# Designing a nanobody against RsfS

The target was the ribosomal silencing factor RsfS from Clostridia.

Target sequence: MESRELVEKIVSILEEKKAKDLNIIDIREISILADYFVICSGTSTTHIKTLADEVEEKMLEAGIELLHKEGYNSARWILLDYGEVVVHIFHEEDRQFYNLERLWADGVMKHRQ

Starting nanobody, numbered sequentially along the chain: EVQLVESGGGLVQAGGSLRLSCAASGSISGAMVVGWYRQAPGKQRVVVASIFSNGLLLYSNSVKGRFTISRDNAKNTVYLQMNSLKPEDTAVYYCWLERDPGEEYWGQGTQVTVSS

Computed backbone of the complex, before any changes:
């Protein structure tokens, strides 16, 4: 499955479950292995875990296995690794302080899709 | 709670190489991201390279292909191999680690100076 098709599937799942501030970042110029970050927020720890669970469940139903999960228990920043696409789910209170674009300083390639 | 200590900086001629090390007082295998920033004279601190918890490597465009970030979890150490150094790479290099949002740890910095 093409990485863009993975992004579209993941985005559809997140939108259905009311993810906030959903953004797609093209990282192909700064990454060796991954093509995209998909970033969103949830309003509570329950909502964030639901977003992560739904992505994992629906992707598995489509035959696509999760490679790595991090941060699930605290549910402040959950990372879901699908290879070419990496999903980041933040608590909305933390999103404003730790935007991934800010981690990669101004002047690094900025691609908005 | 986590202390980071950089080493390996110094003076080097353009085209040369340096290897930076960052020793952590605690485990780095549970960090969401570890990496290196640099601050050139009169400039803001900017990210150079990072490793996410899943092993994903990111490089700023200015260093991609010349620098290699790596880690040794058994030694709680992060490395930055810097090849083909340019005068523009002159900066203080900082090791950095984040576990959760707002839980950042920084080293004291190590000076890298690249002479033409």
């Amino acid at each position: 499955m093409e990485s863009r098709e993975l992004v579209e599937k993941i985005v559809s799942i997140l939108e259905e479950k009311k993810a906030k501030d959903l953004n797609i970042i093209d990282i192909r110029e700064i990454s060796i292995l991954a093509d995209y970050f998909v970033i969103c927020s949830g309003t509570s720890t329950t909502h964030i875990k639901t977003l992560a669970d739904e992505v994992e469940e629906k992707m598995l139903e489509a035959g696509i296995e999760l490679l790595h999960k991090e941060g699930y228990n605290s549910a402040r920043w959950i990372l879901l690794d699908y290879g070419e696409v990496v999903v980041h789910i933040f608590h909305e209170e933390d999103r404003q302080f730790y935007n991934l674009e800010r981690l990669w300083a101004d002047g690094v390639m900025k691609h908005r899709q | 709670e986590v202390q980071l200590v950089e080493s390996g900086g110094g003076l080097v001629q353009a085209g040369g190489s340096l290897r930076l090390s960052c020793a952590a007082s605690g485990s780095i295998s549970g960090a969401m991201v570890v990496g290196w920033y640099r601050q050139a004279p009169g400039k803001q601190r900017v990210v150079v390279a990072s490793i996410f918890s899943n092993g994903l490597l990111l490089y700023s465009n200015s260093v991609k292909g010349r620098f290699t970030i790596s880690r040794d979890n058994a030694k709680n150490t992060v490395y930055l191999q810097m090849n083909s150094l340019k005068p523009e790479d002159t900066a203080v290099y900082y090791c950095w680690l984040e576990r959760d949002p707002g839980e950042e740890y920084w080293g004291q910095g190590t000076q890298v100076t690249v002479s033409s």

Every structure and outcome below comes from a computational prediction, and none was measured in a lab.

## 1. Gly102 to Thr

Mutating Gly102 to Thr in CDR3 increased predicted affinity. Glycine had made no lasting contact, whereas threonine grazed the target's Arg76 and Asp94, and the neighboring binder residue Pro101 gained contact with target Phe90. Threonine is less flexible than glycine, so it may have steadied the loop. This variant became the parent sequence.

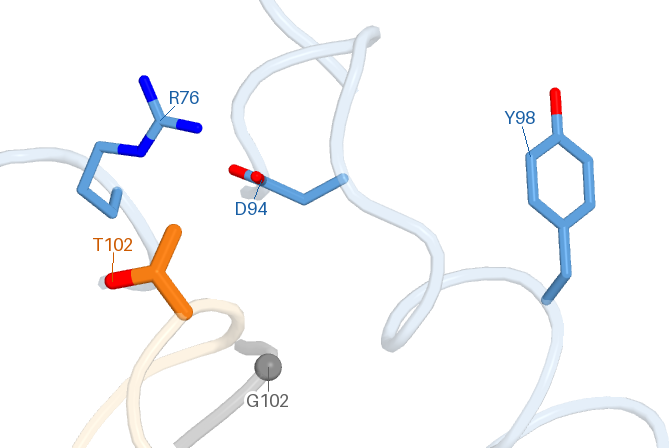
Gly102 to Thr near Arg76, Asp94 and Tyr98, with the old side chain gray, the new one orange and target residues blue. Here and below, any dashes link polar atoms that lie close in one sampled model; the text counts only contacts that most of the models share.

## 2. Gly30 to Glu, Ser53 to Pro, Leu56 to Phe

Gly30 to Glu in CDR1, with Ser53 to Pro and Leu56 to Phe in CDR2, had a strongly negative predicted effect. No reliable pose emerged. In the parent, Gly30 and Ser53 lay by the target's Glu70, while Leu56 rested on its Ala34 and Phe37. Charge repulsion, a constrained backbone or crowding could each have contributed.

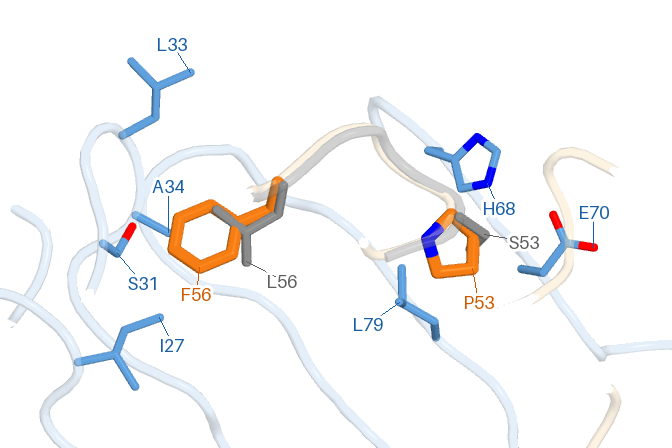
Leu56 to Phe and Ser53 to Pro, overlaid on the parent's pose near target Ala34, His68 and Glu70.

## 3. Phe52 to Pro

With Phe52 mutated to Pro in CDR2, predicted affinity decreased sharply. The phenylalanine had nestled against the target's Phe37, Trp77, Leu79 and His88, a largely hydrophobic patch of β-sheet. Proline lacks that reach and restricts the backbone, which may explain why the variant could not be placed with confidence.

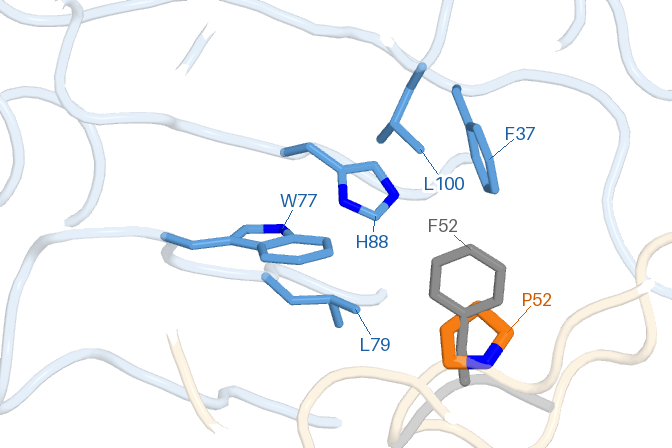
Phe52 to Pro beside target Phe37, Trp77, Leu79 and His88.

## 4. Phe52 to Asn

The Phe52 to Asn variant underperformed badly in silico, and its pose was uncertain. Asparagine leaves the backbone free, so proline's rigidity could not account for both results. Its small, polar amide was probably a poor substitute for a ring among greasy target side chains.

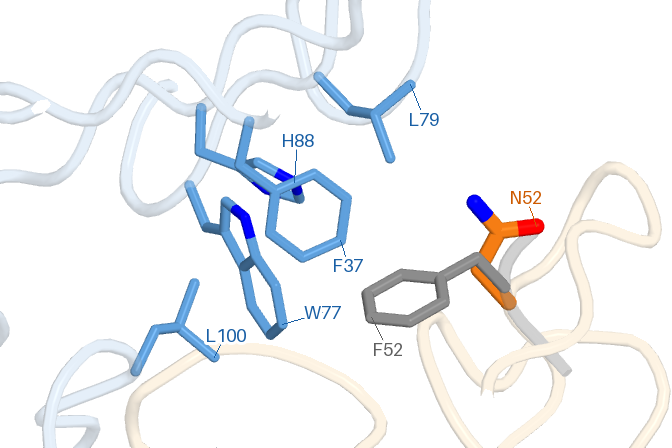
Phe52 to Asn facing the target patch around Phe37, Trp77 and Leu79.

## 5. Phe52 to Asp

Changing Phe52 to Asp caused a large decrease in predicted affinity. Again there was no dependable pose. Besides losing the ring, this variant would have had to bury a charge, which is costly against a hydrophobic surface.

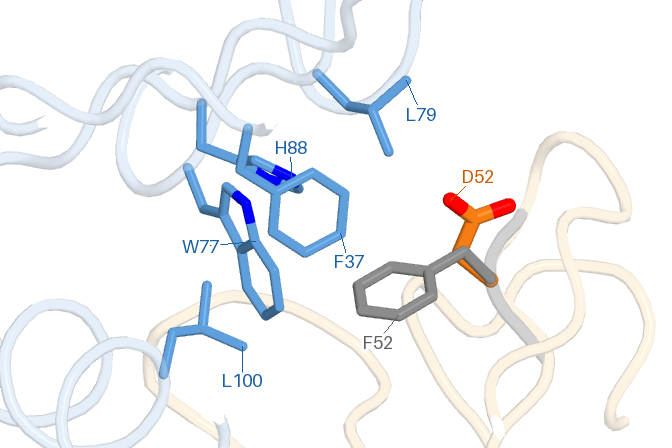
Phe52 to Asp, superimposed on the parent's pose by target Phe37, Leu79 and His88.

## 6. Gly30 to Ser, Ser53 to Ala, Trp96 to Asn

A variant combining Gly30 to Ser, Ser53 to Ala and, in CDR3, Trp96 to Asn outperformed the parent in silico. Ala53 sat against target Glu70 as serine had, Ser30 lost glycine's faint touch on that residue, and position 96 made no stable contact either way.

The gains appeared elsewhere: the binder's Phe52 reached target Leu100, and its framework Lys64 lay against target Glu29 and Ile30. The nanobody may have settled a little differently, though no single mutation could be credited. All three were carried forward.

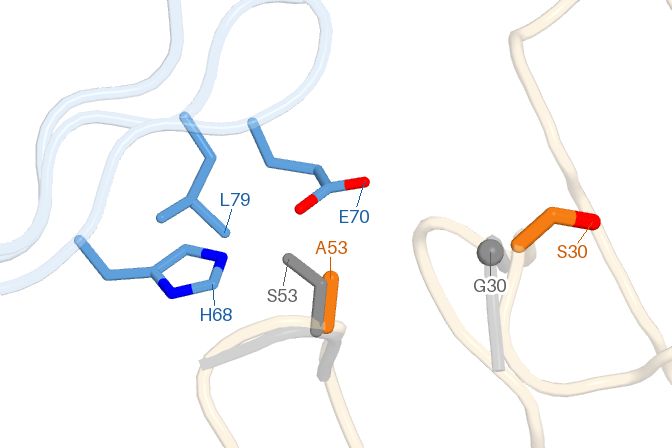
Ser53 to Ala and Gly30 to Ser, shown with target His68, Glu70 and Leu79.

## 7. Leu56 to Phe, Leu58 to Ile

The predicted effect of Leu56 to Phe plus Leu58 to Ile, both in CDR2, was severely negative. The parent's leucines had flanked target Phe37, with Leu56 also meeting Ala34 and Leu58 meeting Ile30 and Ser31. Both replacements were hydrophobic, yet no convincing pose remained, suggesting that shape mattered too.

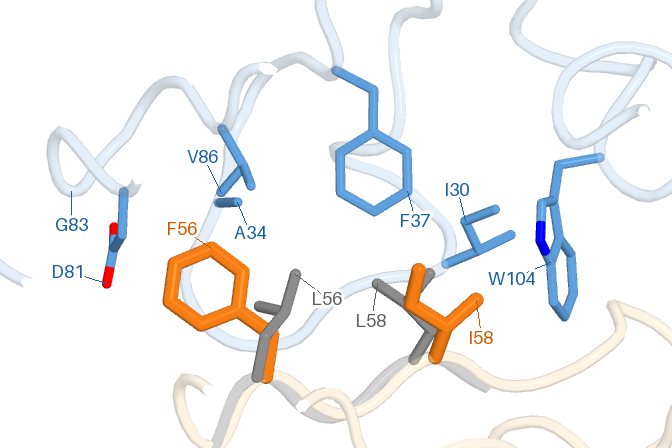
Leu56 to Phe and Leu58 to Ile around target Ile30, Ala34 and Phe37.

## 8. Ala53 to Ser

Reverting Ala53 to Ser left predicted affinity essentially unchanged. Serine kept the contact with target Glu70 and added a hydrogen bond to His68, perhaps merely replacing one to water. This hinted that the gain in variant 6 owed more to its other mutations. The parent kept Ala53.

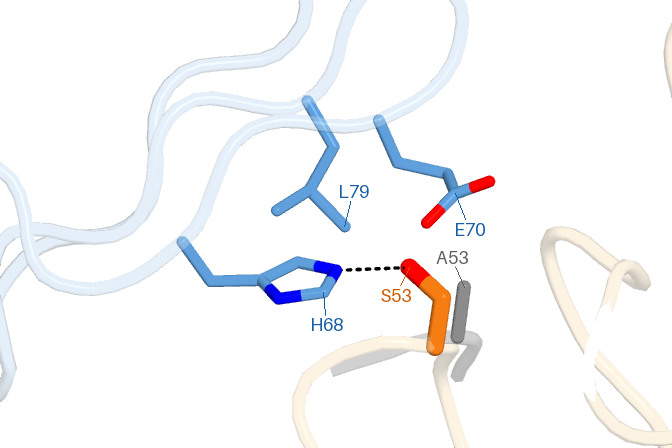
Ala53 to Ser next to target His68 and Glu70.

## 9. Asn54 to Met, Thr102 to His

Predicted affinity decreased when Asn54 to Met in CDR2 was paired with Thr102 to His. Methionine still touched the target's His68, Leu79 and Asp81 and extended to Val86, but gave up asparagine's hydrogen bond to Asp81. His102 formed hydrogen bonds to target Arg76 and Asp94.

Meanwhile, the binder's Phe52 lost target Leu79 and Leu100, and its Lys64 lost a hydrogen bond to the backbone of target Ser31. Those losses plausibly outweighed the new contacts, so the parent stayed.

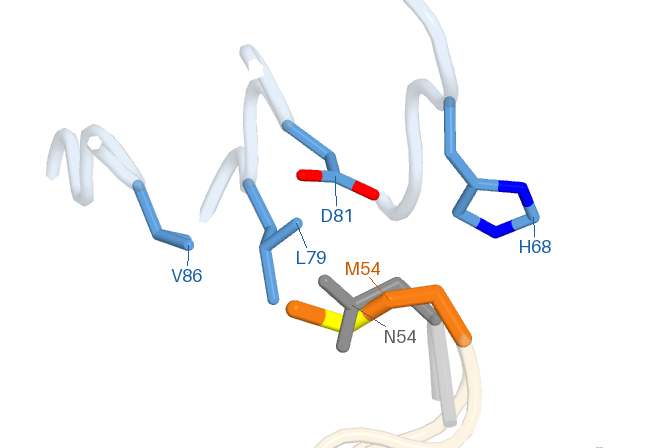
Asn54 to Met among target His68, Leu79, Asp81 and Val86.

## 10. Leu56 to Tyr

Mutating Leu56 to Tyr decreased predicted affinity steeply. Tyrosine kept target Ala34, reached Leu33 and Val86, and hydrogen-bonded to Asp81 and the backbone of Gly83. However, it no longer touched target Phe37, and the binder's Lys64 again lost its bond to Ser31. Leucine's compact fit against Phe37 seemed to be worth more than these additions.

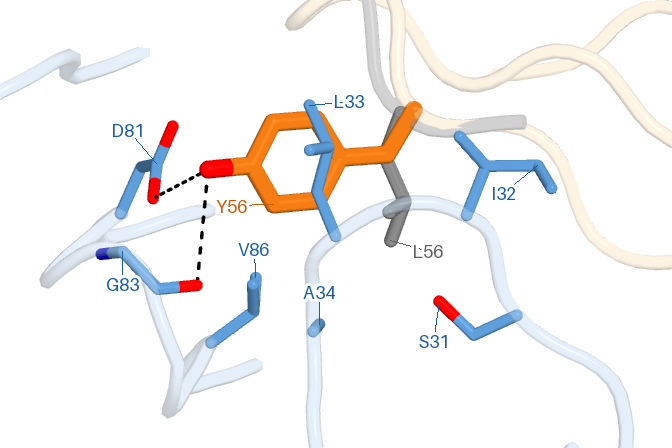
Leu56 to Tyr with target Leu33, Ala34, Asp81, Gly83 and Val86.

## 11. Phe52 to Ile, Ala53 to Phe

Together, Phe52 to Ile and Ala53 to Phe underperformed the parent by a wide margin in silico. The pose was unresolved. Isoleucine may have been too short to span the target patch from Phe37 to Leu100, or a ring at position 53 may have crowded target Glu70.

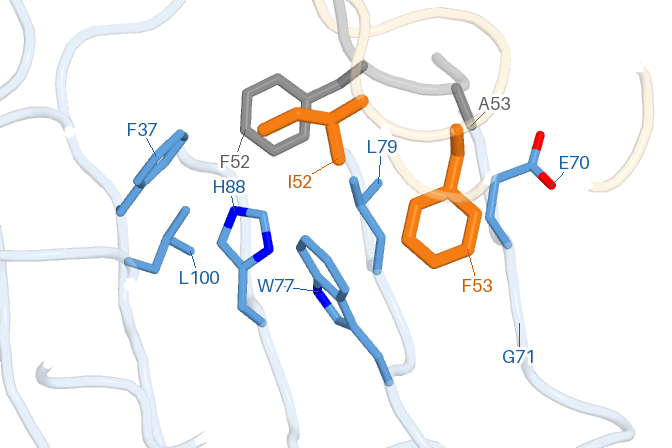
Phe52 to Ile and Ala53 to Phe near target Phe37, Glu70, Trp77 and Leu79.

## 12. Leu56 to His, Leu58 to Pro, Asp100 to Leu

Leu56 to His, Leu58 to Pro and, in CDR3, Asp100 to Leu had a large negative predicted effect. The variant removed both leucines from target Phe37 and took an acid away from target Arg76. Proline could also have distorted the binder's strand. With no trustworthy pose, these causes could not be separated.

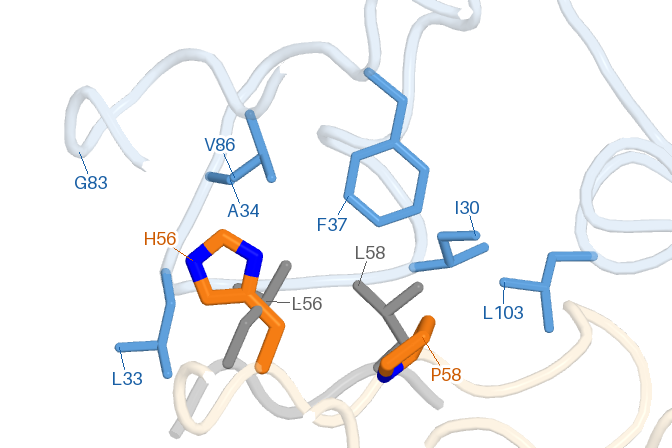
Leu56 to His and Leu58 to Pro by target Ile30, Ala34 and Phe37.

## 13. Thr102 to Gln

The predicted effect of Thr102 to Gln was neutral. Glutamine turned a glancing contact with target Asp94 into a hydrogen bond, while the binder's Asp100 stopped resting against target Arg76. The two changes may have offset each other, and threonine was retained.

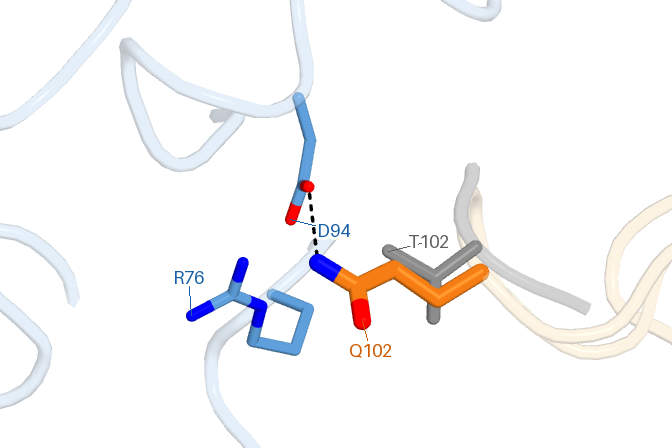
Thr102 to Gln alongside target Arg76 and Asp94.

## 14. Phe52 to Gly, Thr102 to Ser

Combining Phe52 to Gly with Thr102 to Ser brought a drastic decrease in predicted affinity. No credible pose was found. Serine was a mild change at a lightly engaged position, whereas glycine left nothing to cover the target's hydrophobic patch. Given the earlier single mutations of Phe52, losing the ring was the likelier cause.

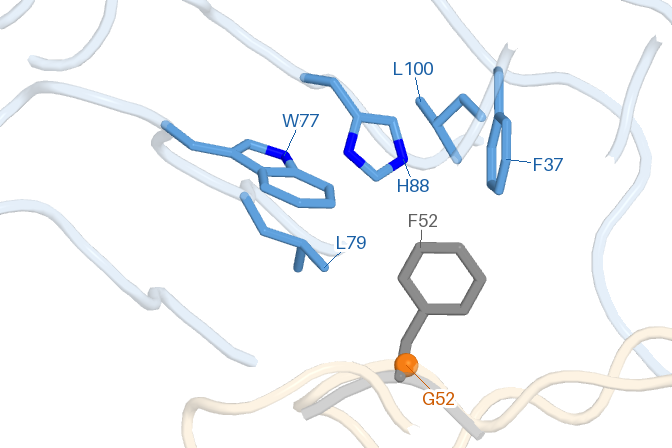
Phe52 to Gly, laid onto the parent's pose at target Phe37, Trp77, Leu79 and His88.

## 15. Asn96 to Trp, Glu98 to Gln, Thr102 to Gly

The CDR3 variant carrying Asn96 to Trp, Glu98 to Gln and Thr102 to Gly underperformed in silico. Trp96 picked up target Leu103, and Gln98 leaned on target Trp77 as glutamate had. Gly102 lost threonine's light contacts, while the binder's Asp100 and Lys64 let go of target Arg76 and Ile30, respectively. The result fit with the benefit of Thr102 in variant 1, though the other mutations may have contributed.

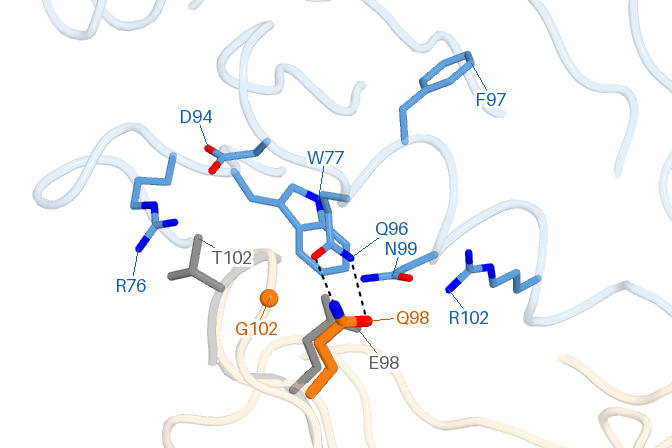
Glu98 to Gln and Thr102 to Gly near target Arg76, Trp77 and Asp94.

## 16. Asn54 to Asp, Glu98 to Arg

Predicted affinity increased with Asn54 to Asp and Glu98 to Arg. Asp54 kept asparagine's neighbors but traded the hydrogen bond to target Asp81 for a nearby like charge, normally a penalty. Position 98 shifted from target Trp77 to target Tyr98, whose ring suits arginine's long, flat-tipped side chain.

The binder's Val33 also reached that tyrosine, and its Thr102 hydrogen-bonded to target Arg76 and met Phe97, although Asp100 lost its close packing with Arg76. A better-seated CDR3 may have driven the gain, but neither mutation was tried alone. Both entered the parent sequence.

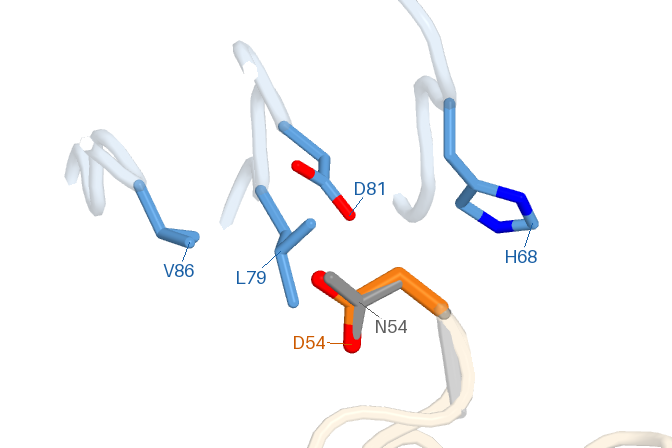
Asn54 to Asp beside target His68, Leu79 and Asp81.

## 17. Leu56 to Trp, Leu58 to Tyr, Arg98 to Asp

For Leu56 to Trp, Leu58 to Tyr and Arg98 to Asp, the predicted effect was strongly negative. The nanobody moved to a different site on the target: Trp56 lay against Lys17 and Lys18, Tyr58 hydrogen-bonded to Glu54, and Asp98 to Thr46. The bulky rings may not have fit around target Phe37, and the new contacts apparently could not replace the original interface.

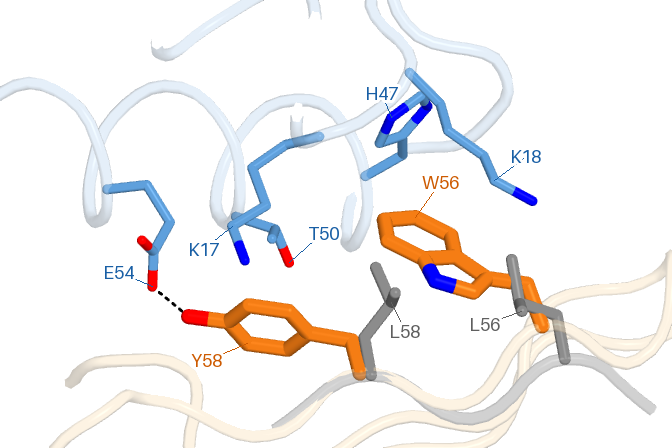
Leu58 to Tyr and Leu56 to Trp near target Lys17, Lys18 and Glu54, with the old binder laid onto the new pose.

## What the predictions favor against RsfS

Variant 16 was the best overall, with a confidently modelled interface and far higher predicted affinity than the start. It carried Gly30 to Ser, Ser53 to Ala, Asn54 to Asp, Trp96 to Asn, Glu98 to Arg and Gly102 to Thr.

Final sequence: EVQLVESGGGLVQAGGSLRLSCAASGSISSAMVVGWYRQAPGKQRVVVASIFADGLLLYSNSVKGRFTISRDNAKNTVYLQMNSLKPEDTAVYYCNLRRDPTEEYWGQGTQVTVSS

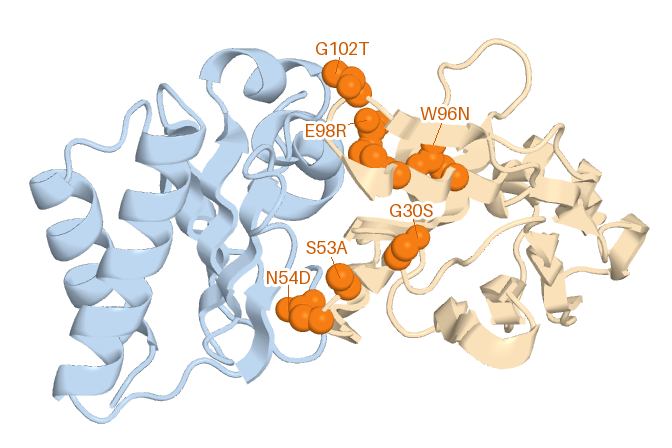
The final complex, with the target pale blue, the binder pale orange and the mutated side chains as orange spheres.

The predictions favor a hydrophobic CDR2 core: Phe52 on the target's Phe37, Trp77, Leu79, His88 and Leu100, with Leu56 and Leu58 around Phe37. Every variant that altered one of these three binder residues fared far worse. Around that core, the binder's Met32 covered target Trp77 and Leu79, and its Val47 met Leu103 and Trp104. Its Tyr59 and Lys64 held the backbone of the target loop from Arg28 to Ser31.

The gains came from outside the core. The predictions favor Ala or Ser at binder position 53, and Thr or Gln over Gly at 102, near target Arg76. Arg98 against the target's Tyr98 looked useful, though it succeeded only alongside Asp54. They argue against small or polar replacements for Phe52, aromatic rings at position 56, and new hydrogen bonds that come at the expense of hydrophobic fit.